# Side-chain swaps in a minibinder against a DinB-like protein

The starting design is an 81-residue minibinder that lays its second helix across the target, a DinB-like domain-containing protein from Bacillaceae. All structures and outcomes here are computed predictions, not measurements.

Target: MKLQLDTSRKEVVQSVEMVSEDEMNLKPTDTTWSISQVLEHLYKTEKEITKAIHYTLTLPEQEPLPDKPIALTLDRTFKIKAKNSIVPSEKKMNKQQLLTDLESSRKELFTLIDSIPNDIDLTTRGFIHPAFKTLSLKQWIEFIGYHERRHLEQIHEIKDAVRKRNTSAQSKS

Starting binder: QKEYDVENMTAEEFGEALYEIQKENVDNAEKAVEEAKELYEEVMEDGNLSEAEKIEAEIQYNLRMFFLEDARDAFKALKKR

Computed backbone of the complex, before any changes:
Amino acid sequence: MKLQLDTSRKEVVQSVEMVSEDEMNLKPTDTTWSISQVLEHLYKTEKEITKAIHYTLTLPEQEPLPDKPIALTLDRTFKIKAKNSIVPSEKKMNKQQLLTDLESSRKELFTLIDSIPNDIDLTTRGFIHPAFKTLSLKQWIEFIGYHERRHLEQIHEIKDAVRKRNTSAQSKS
Amino acid sequence: QKEYDVENMTAEEFGEALYEIQKENVDNAEKAVEEAKELYEEVMEDGNLSEAEKIEAEIQYNLRMFFLEDARDAFKALKKR
Repeated sequence: MKLQLDTSRKEVVQSVEMVSEDEMNLKPTDTTWSISQVLEHLYKTEKEITKAIHYTLTLPEQEPLPDKPIALTLDRTFKIKAKNSIVPSEKKMNKQQLLTDLESSRKELFTLIDSIPNDIDLTTRGFIHPAFKTLSLKQWIEFIGYHERRHLEQIHEIKDAVRKRNTSAQSKS
Repeated sequence: QKEYDVENMTAEEFGEALYEIQKENVDNAEKAVEEAKELYEEVMEDGNLSEAEKIEAEIQYNLRMFFLEDARDAFKALKKR
């Protein structure tokens, strides 16, 4: 559970290591996210899921919840094609602050997970996901990893889109 | 409950099925946000509700808003231009 989340978070952090502050805040199109916006969405979503897990642990147990096909979260997709209209984000965000926020949200999640007694069944409590209906707490923790990996792929797509423009400006391709 | 026979689909049929699935995800997420927003507003206006009830309504509203962001992001990637 935590090992999978550590791996996906390391890959997200690595994916932006060589991305400049300016590149972090470019949108491939006027209707798509910048890398900074993806990172903000990730840490804010993780914080809300962590709050929801914490609250749900205070509720009475119910019958074990069946597993849902949450791996479909990974099934992305078709790409956005950044074409001739790379634009600045409306909100410019600082890369180091975003990385600090990501570290904080992961630490909050891991502190919560570590606080759960080993004899608690994570399948007997859950809360609703709009696409999957009710997910167990077990699958909510797993979903955080799948959700992060889908957005990691999106980060790679954005990097490719904004960097191809820079490469074309310097050389032909 | 829709079921798709992926093994017998043409590429065009698969693309159309995927578009319908993602559109339904946006519609469901929008409906979920509307319902959670109405409940949140009712809960926040009612001075007699417990702190726990307010916390739950806020979490559910915020979480659905973030998942609506996800659904719209995914659907925009599929839209033909």

Binder I59, L63 and F66 rest along a target helix running through K44, E48 and A52. Binder F67 meets a largely aromatic patch, and D70 a histidine cluster. Farther along, the binder reaches target loops around W33 and F78. Each variant is built on the running best and compared with it; swaps always name binder residues.

## A52L/L63R/F66M/L78Y

Binder A52 grazes target Y55, L63 lies against target E48, I49 and F127, F66 against target K44, T45 and E48, and L78 against target F78. Would the binder be predicted to bind better or worse after these swaps?

Result. Far worse, with no reliable pose. Arginine may bury charge in a largely greasy spot, though any swap could contribute.

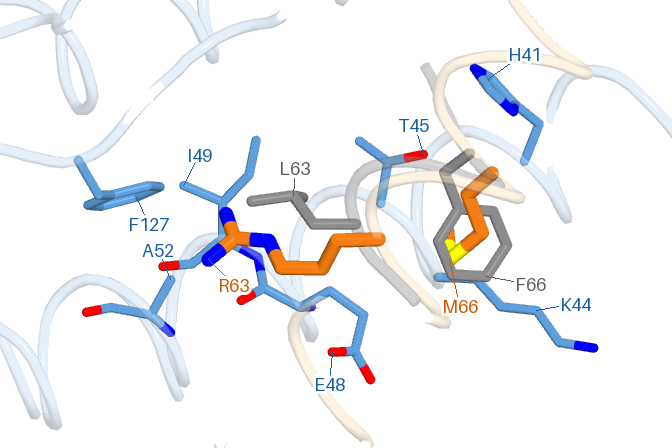
L63R/F66M overlaid on the earlier pose near target T45, E48 and I49, with old side chains gray, new ones orange and target residues blue. Throughout, dashed lines are the polar contacts of just the one model drawn; the text counts only contacts that most of the models share.

## E56M/I59Y/F66S/D70H

Binder E56 hydrogen-bonds to target Y55, I59 contacts target K51, A52 and Y55, and F66 covers target K44, T45 and E48. Binder D70 hydrogen-bonds to target H41, H147 and H151 and forms a salt bridge with R150. What do these swaps do to predicted binding?

Result. They weaken it greatly, leaving the placement uncertain. Serine offers little packing surface and histidine removes the negative charge; either could matter.

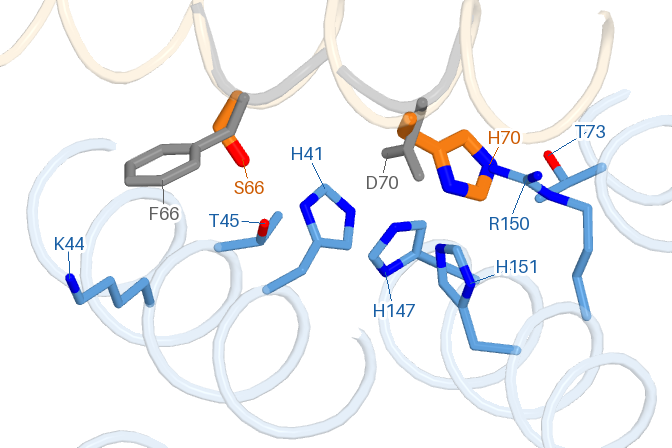
D70H/F66S overlaid on the earlier pose beside target H41, K44, H147 and H151.

## F66L

Binder F66 sits against target K44, T45 and E48. Would leucine leave the binder's modelled binding any different from the running best's?

Result. Yes, stronger. L66 keeps those neighbors, and binder L18 picks up target T77. The smaller, still hydrophobic side chain may fit more comfortably, although the contacts reveal little. This becomes the running best.

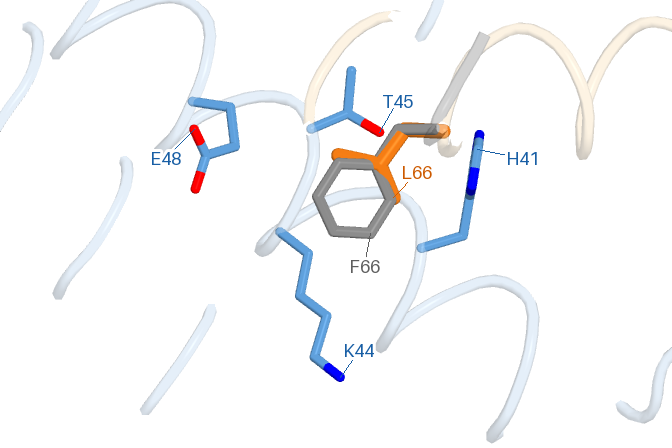
F66L beside target H41, K44, T45 and E48.

## L18I/R64H/D70K/K76E

Binder L18 touches target T77, R64 skims target I128 and P130, D70 engages the target's histidines and R150, and K76 leans on target T31. Gain, loss or no change in predicted binding?

Result. A large loss, with no trustworthy pose. Lysine at 70 would put positive charge near target R150, a plausible but unisolated cause.

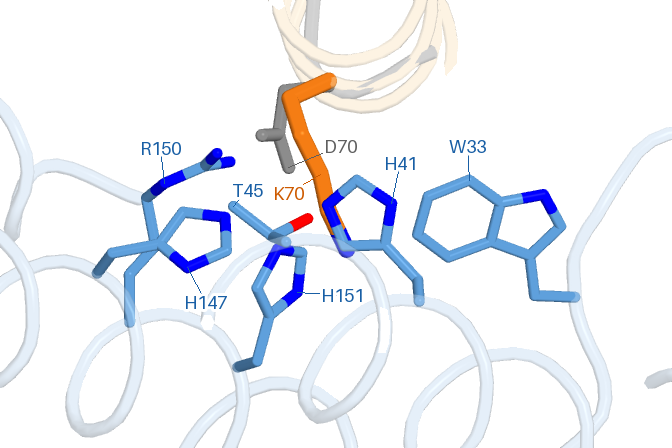
D70K overlaid on the earlier pose among target H41, H147, R150 and H151.

## G15L/E56D/K76N/A77I

Binder G15 has no consistent target contact, E56 hydrogen-bonds to target Y55, K76 touches target T31, and A77 meets target F78. Do these swaps make it a weaker binder in the model?

Result. No, a stronger one. N76 adds a hydrogen bond to the backbone of target T31, and I77 reaches target I80 as well as F78. These gains may outweigh the losses: D56 touches target Y55 without hydrogen bonding, and binder L18 and L63 lose target T77 and F127, respectively. L15 finds no stable partner. Credit cannot be divided, and all four swaps carry forward.

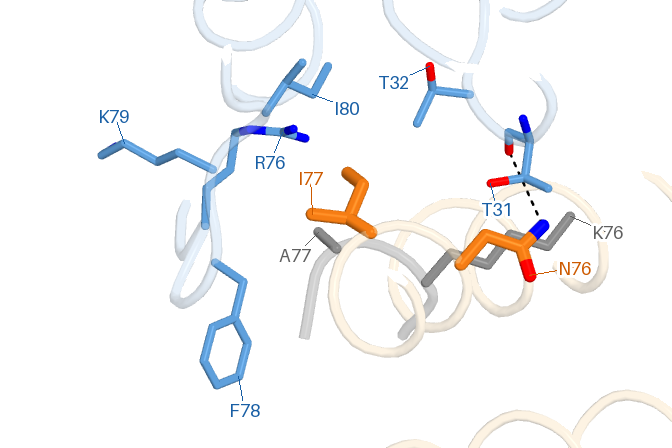
A77I/K76N beside target T31, F78 and I80.

## A52K

Binder A52 now rests on target Y55. How does lysine rate as a modification to predicted binding?

Result. Very harmful, most likely. K52 only brushes target Y55 and T58, and the binder shifts. Binder N76 loses target T31 and I77 loses target F78, while binder Y19 gains target I80 and D73 forms a salt bridge with target R76. A long, charged side chain here seems to disturb the seating of the whole helix.

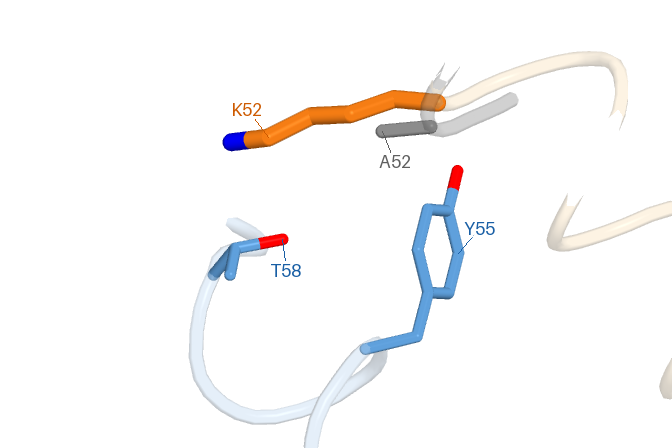
A52K beside target Y55 and T58.

## D73Q

Binder D73 lies against target W33 and hydrogen-bonds to target Q154. Should the modelled binder bind better or worse with glutamine?

Result. Neither, it should be similar. Q73 hydrogen-bonds to the backbone of target T31 and W33 and contacts T32 and W33. Binder L18 regains target T77, and L66 adds target H41. Losing the Q154 bond may offset these gains. The running best keeps D73.

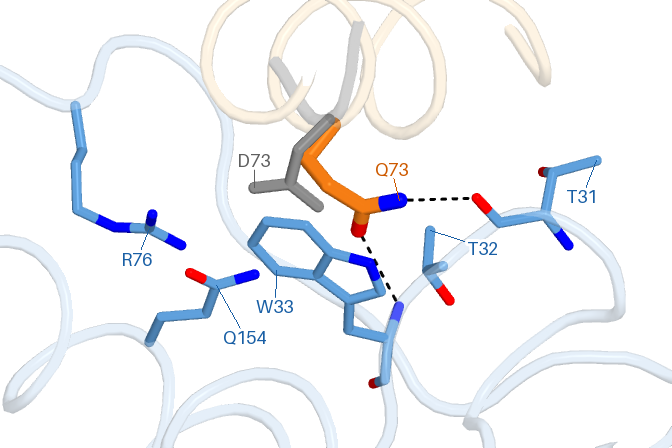
D73Q among target T31, T32, W33 and Q154.

## I59Y/N62D/D70T

Binder I59 contacts target K51 and A52, N62 touches target E48, and D70 bonds to the target's histidines. What happens to predicted binding?

Result. It weakens sharply, and no clear pose emerges. Aspartate at 62 may repel target E48, while threonine cannot reproduce the carboxylate's bonding at 70.

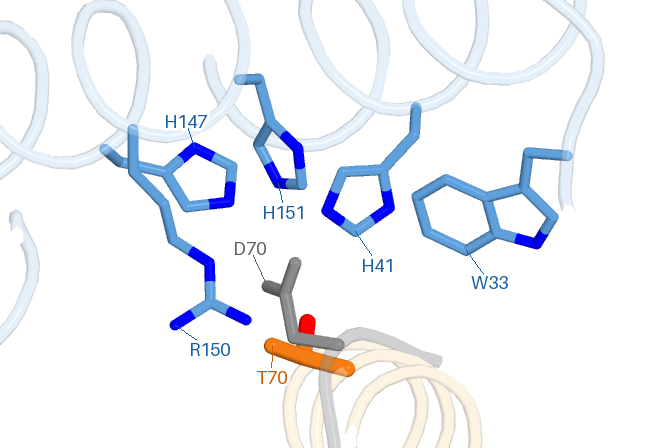
D70T overlaid on the earlier pose near target H41, H147 and H151.

## E53S/L63E/L66V

Binder E53 grazes target Y55, L63 meets target E48 and I49, and L66 covers target K44, T45 and E48. Would this variant be expected to bind any differently from the running best?

Result. Yes, far more weakly, without a dependable pose. Glutamate would face target E48's like charge, and valine may be too short to replace leucine's packing.

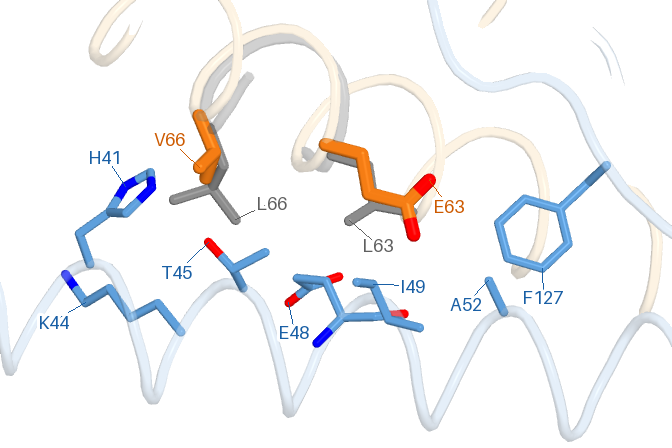
L63E/L66V overlaid on the earlier pose along target K44, T45, E48 and I49.

## D56L/R64K/L66M

Binder D56 touches target Y55, R64 skims target I128 and P130, and L66 rests on target K44, T45 and E48. Does the model show gain, loss or no change?

Result. A heavy loss, with the placement unresolved. Two swaps are chemically mild, and the earlier contacts do not explain the drop.

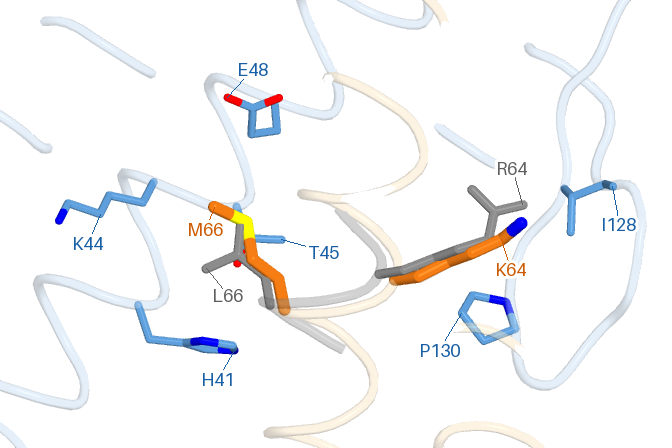
L66M/R64K near target K44, E48, I128 and P130.

## Q60H/D73R/L78M

Binder Q60 brushes target A52, F127 and I128, D73 contacts target W33 and Q154, and L78 meets target F78. Do these swaps weaken predicted binding?

Result. Yes, greatly, and the pose is doubtful. Position 73 tolerates glutamine, so losing its acid is an unlikely explanation; arginine's bulk or charge, or the other swaps, may be responsible.

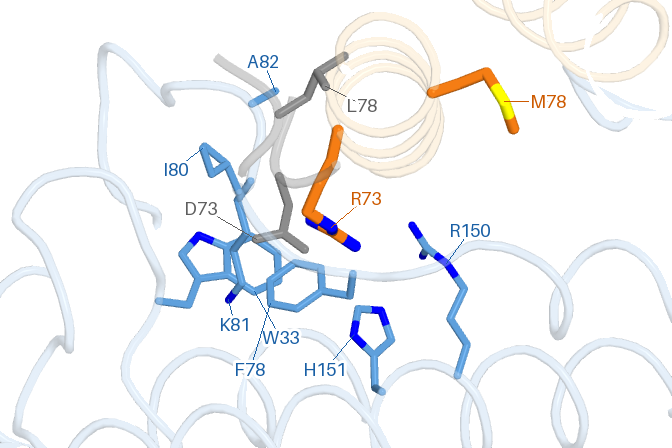
D73R/L78M near target W33, F78 and R150.

## I59Y/F67T/I77V

Binder I59 lies on target K51 and A52, F67 on target H129, P130, W140 and F143, and I77 on target F78 and I80. How does this combination rate for modelled binding?

Result. Strongly harmful, most likely, with no convincing pose. Threonine probably leaves the aromatic patch underfilled, though I59Y also appears in earlier losses.

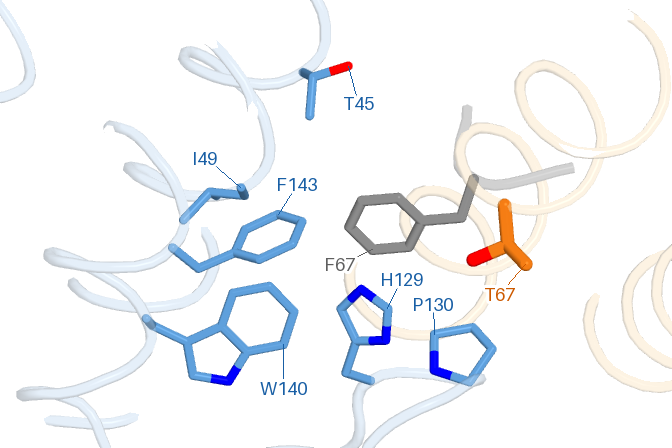
F67T overlaid on the earlier pose facing target H129, P130, W140 and F143.

## I59L/L66F/F67W/D70N

Binder I59 and L66 line the target helix, F67 fills the aromatic patch, and D70 bonds to the target's histidines. Is binding predicted to be better or worse?

Result. Much worse; the model cannot place the binder confidently. L66F reverses an earlier gain, tryptophan may crowd the patch, and asparagine lacks aspartate's charge.

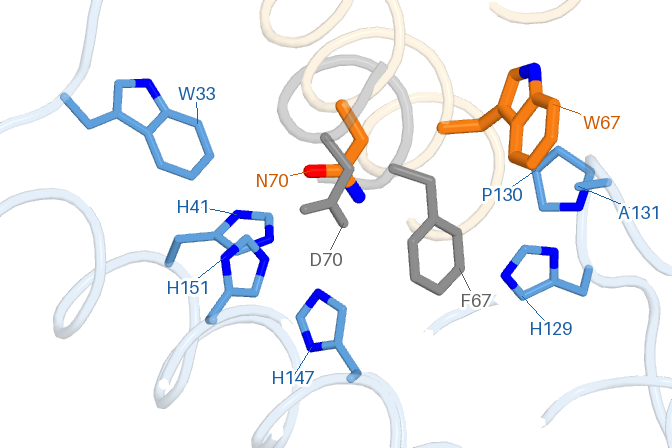
F67W/D70N overlaid on the earlier pose near target H41, H129, P130 and H147.

## I59N/E69A/D70E/N76K

Binder I59 contacts target K51 and A52. Binder E69 touches target W33 and hydrogen-bonds to H41, D70 bonds to the target's histidines, and N76 to target T31's backbone. What do these swaps do to computed binding?

Result. They weaken it severely, and no firm pose remains. Glutamate keeps the charge at 70 but may overreach; the other swaps remove hydrophobic surface or hydrogen-bonding groups.

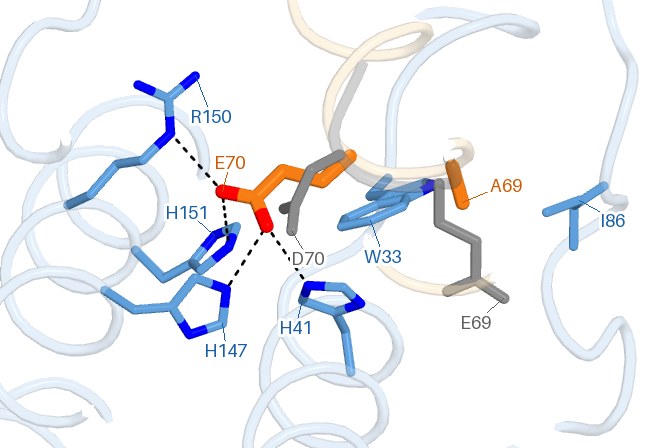
D70E/E69A near target W33, H41, H147 and H151.

## A52G/D73Q/K80N

Binder A52 rests on target Y55, D73 contacts target W33 and Q154, and K80 forms a salt bridge with target D30 while touching T31. Would predicted binding differ from the running best's?

Result. Yes, it is stronger. G52 only grazes target Y55, Q73 again bonds to the target loop's backbone, and binder L66 adds target H41. N80 trades the salt bridge for hydrogen bonds to target T29 and T31, and binder N80 and R81 make backbone hydrogen bonds with target K83. Since D73Q alone is neutral, the gain probably needs another swap, plausibly K80N fastening the helix end. All three carry forward.

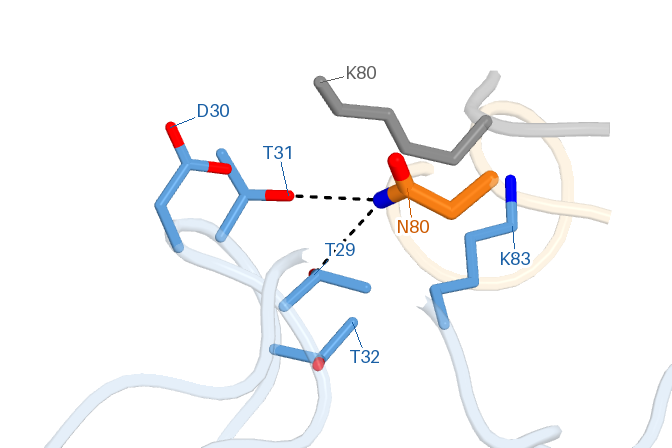
K80N beside target T29, D30, T31 and K83.

## L63F/L66F/E69M

Binder L63 meets target E48 and I49, L66 spans target H41, K44, T45 and E48, and E69 contacts target W33 and H41. Gain, loss or no change in expected binding?

Result. A steep loss, with the binder's position unclear. Adjacent phenylalanines may crowd the target helix, and methionine gives up the H41 hydrogen bond.

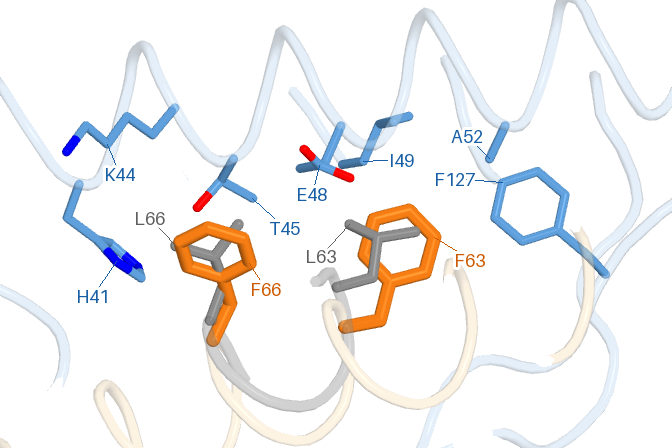
L63F/L66F along target H41, K44, E48 and I49.

## The final design

The best design carries G15L/A52G/E56D/F66L/D73Q/K76N/A77I/K80N. It is predicted to bind far better than the start, with a confidently modelled interface.

Final binder: QKEYDVENMTAEEFLEALYEIQKENVDNAEKAVEEAKELYEEVMEDGNLSEGEKIDAEIQYNLRMLFLEDARQAFNILKNR

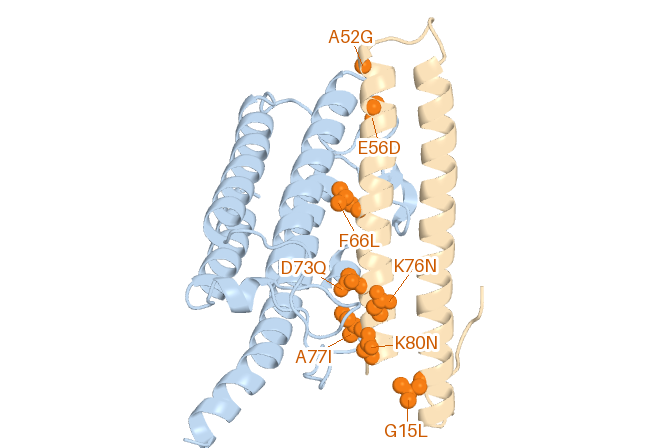
The final complex, target pale blue and binder pale orange, with side chains that differ from the start as orange spheres.

## What this target wants

The predictions favor aliphatic side chains at binder positions 59, 63 and 66 along the target helix, with leucine preferred over phenylalanine at 66. They favor keeping binder F67 against target W140 and F143, and E69 and D70 at the histidine cluster. Every replacement at 59, 63, 67, 69 or 70 belongs to a losing variant, but always alongside other swaps, so individual requirements remain inferences.

Near the binder's C-terminus, the favored pattern pairs neutral amides at 76 and 80, bonding to the target loop around T31, with hydrophobic I77 and L78 against target F78, which binder L15 and L18 also touch in the final model. Position 73 accepts aspartate or glutamine. The predictions argue against lysine at 52 and, less conclusively, against charge at 63, extra bulk at 59 or any departure from aspartate at 70.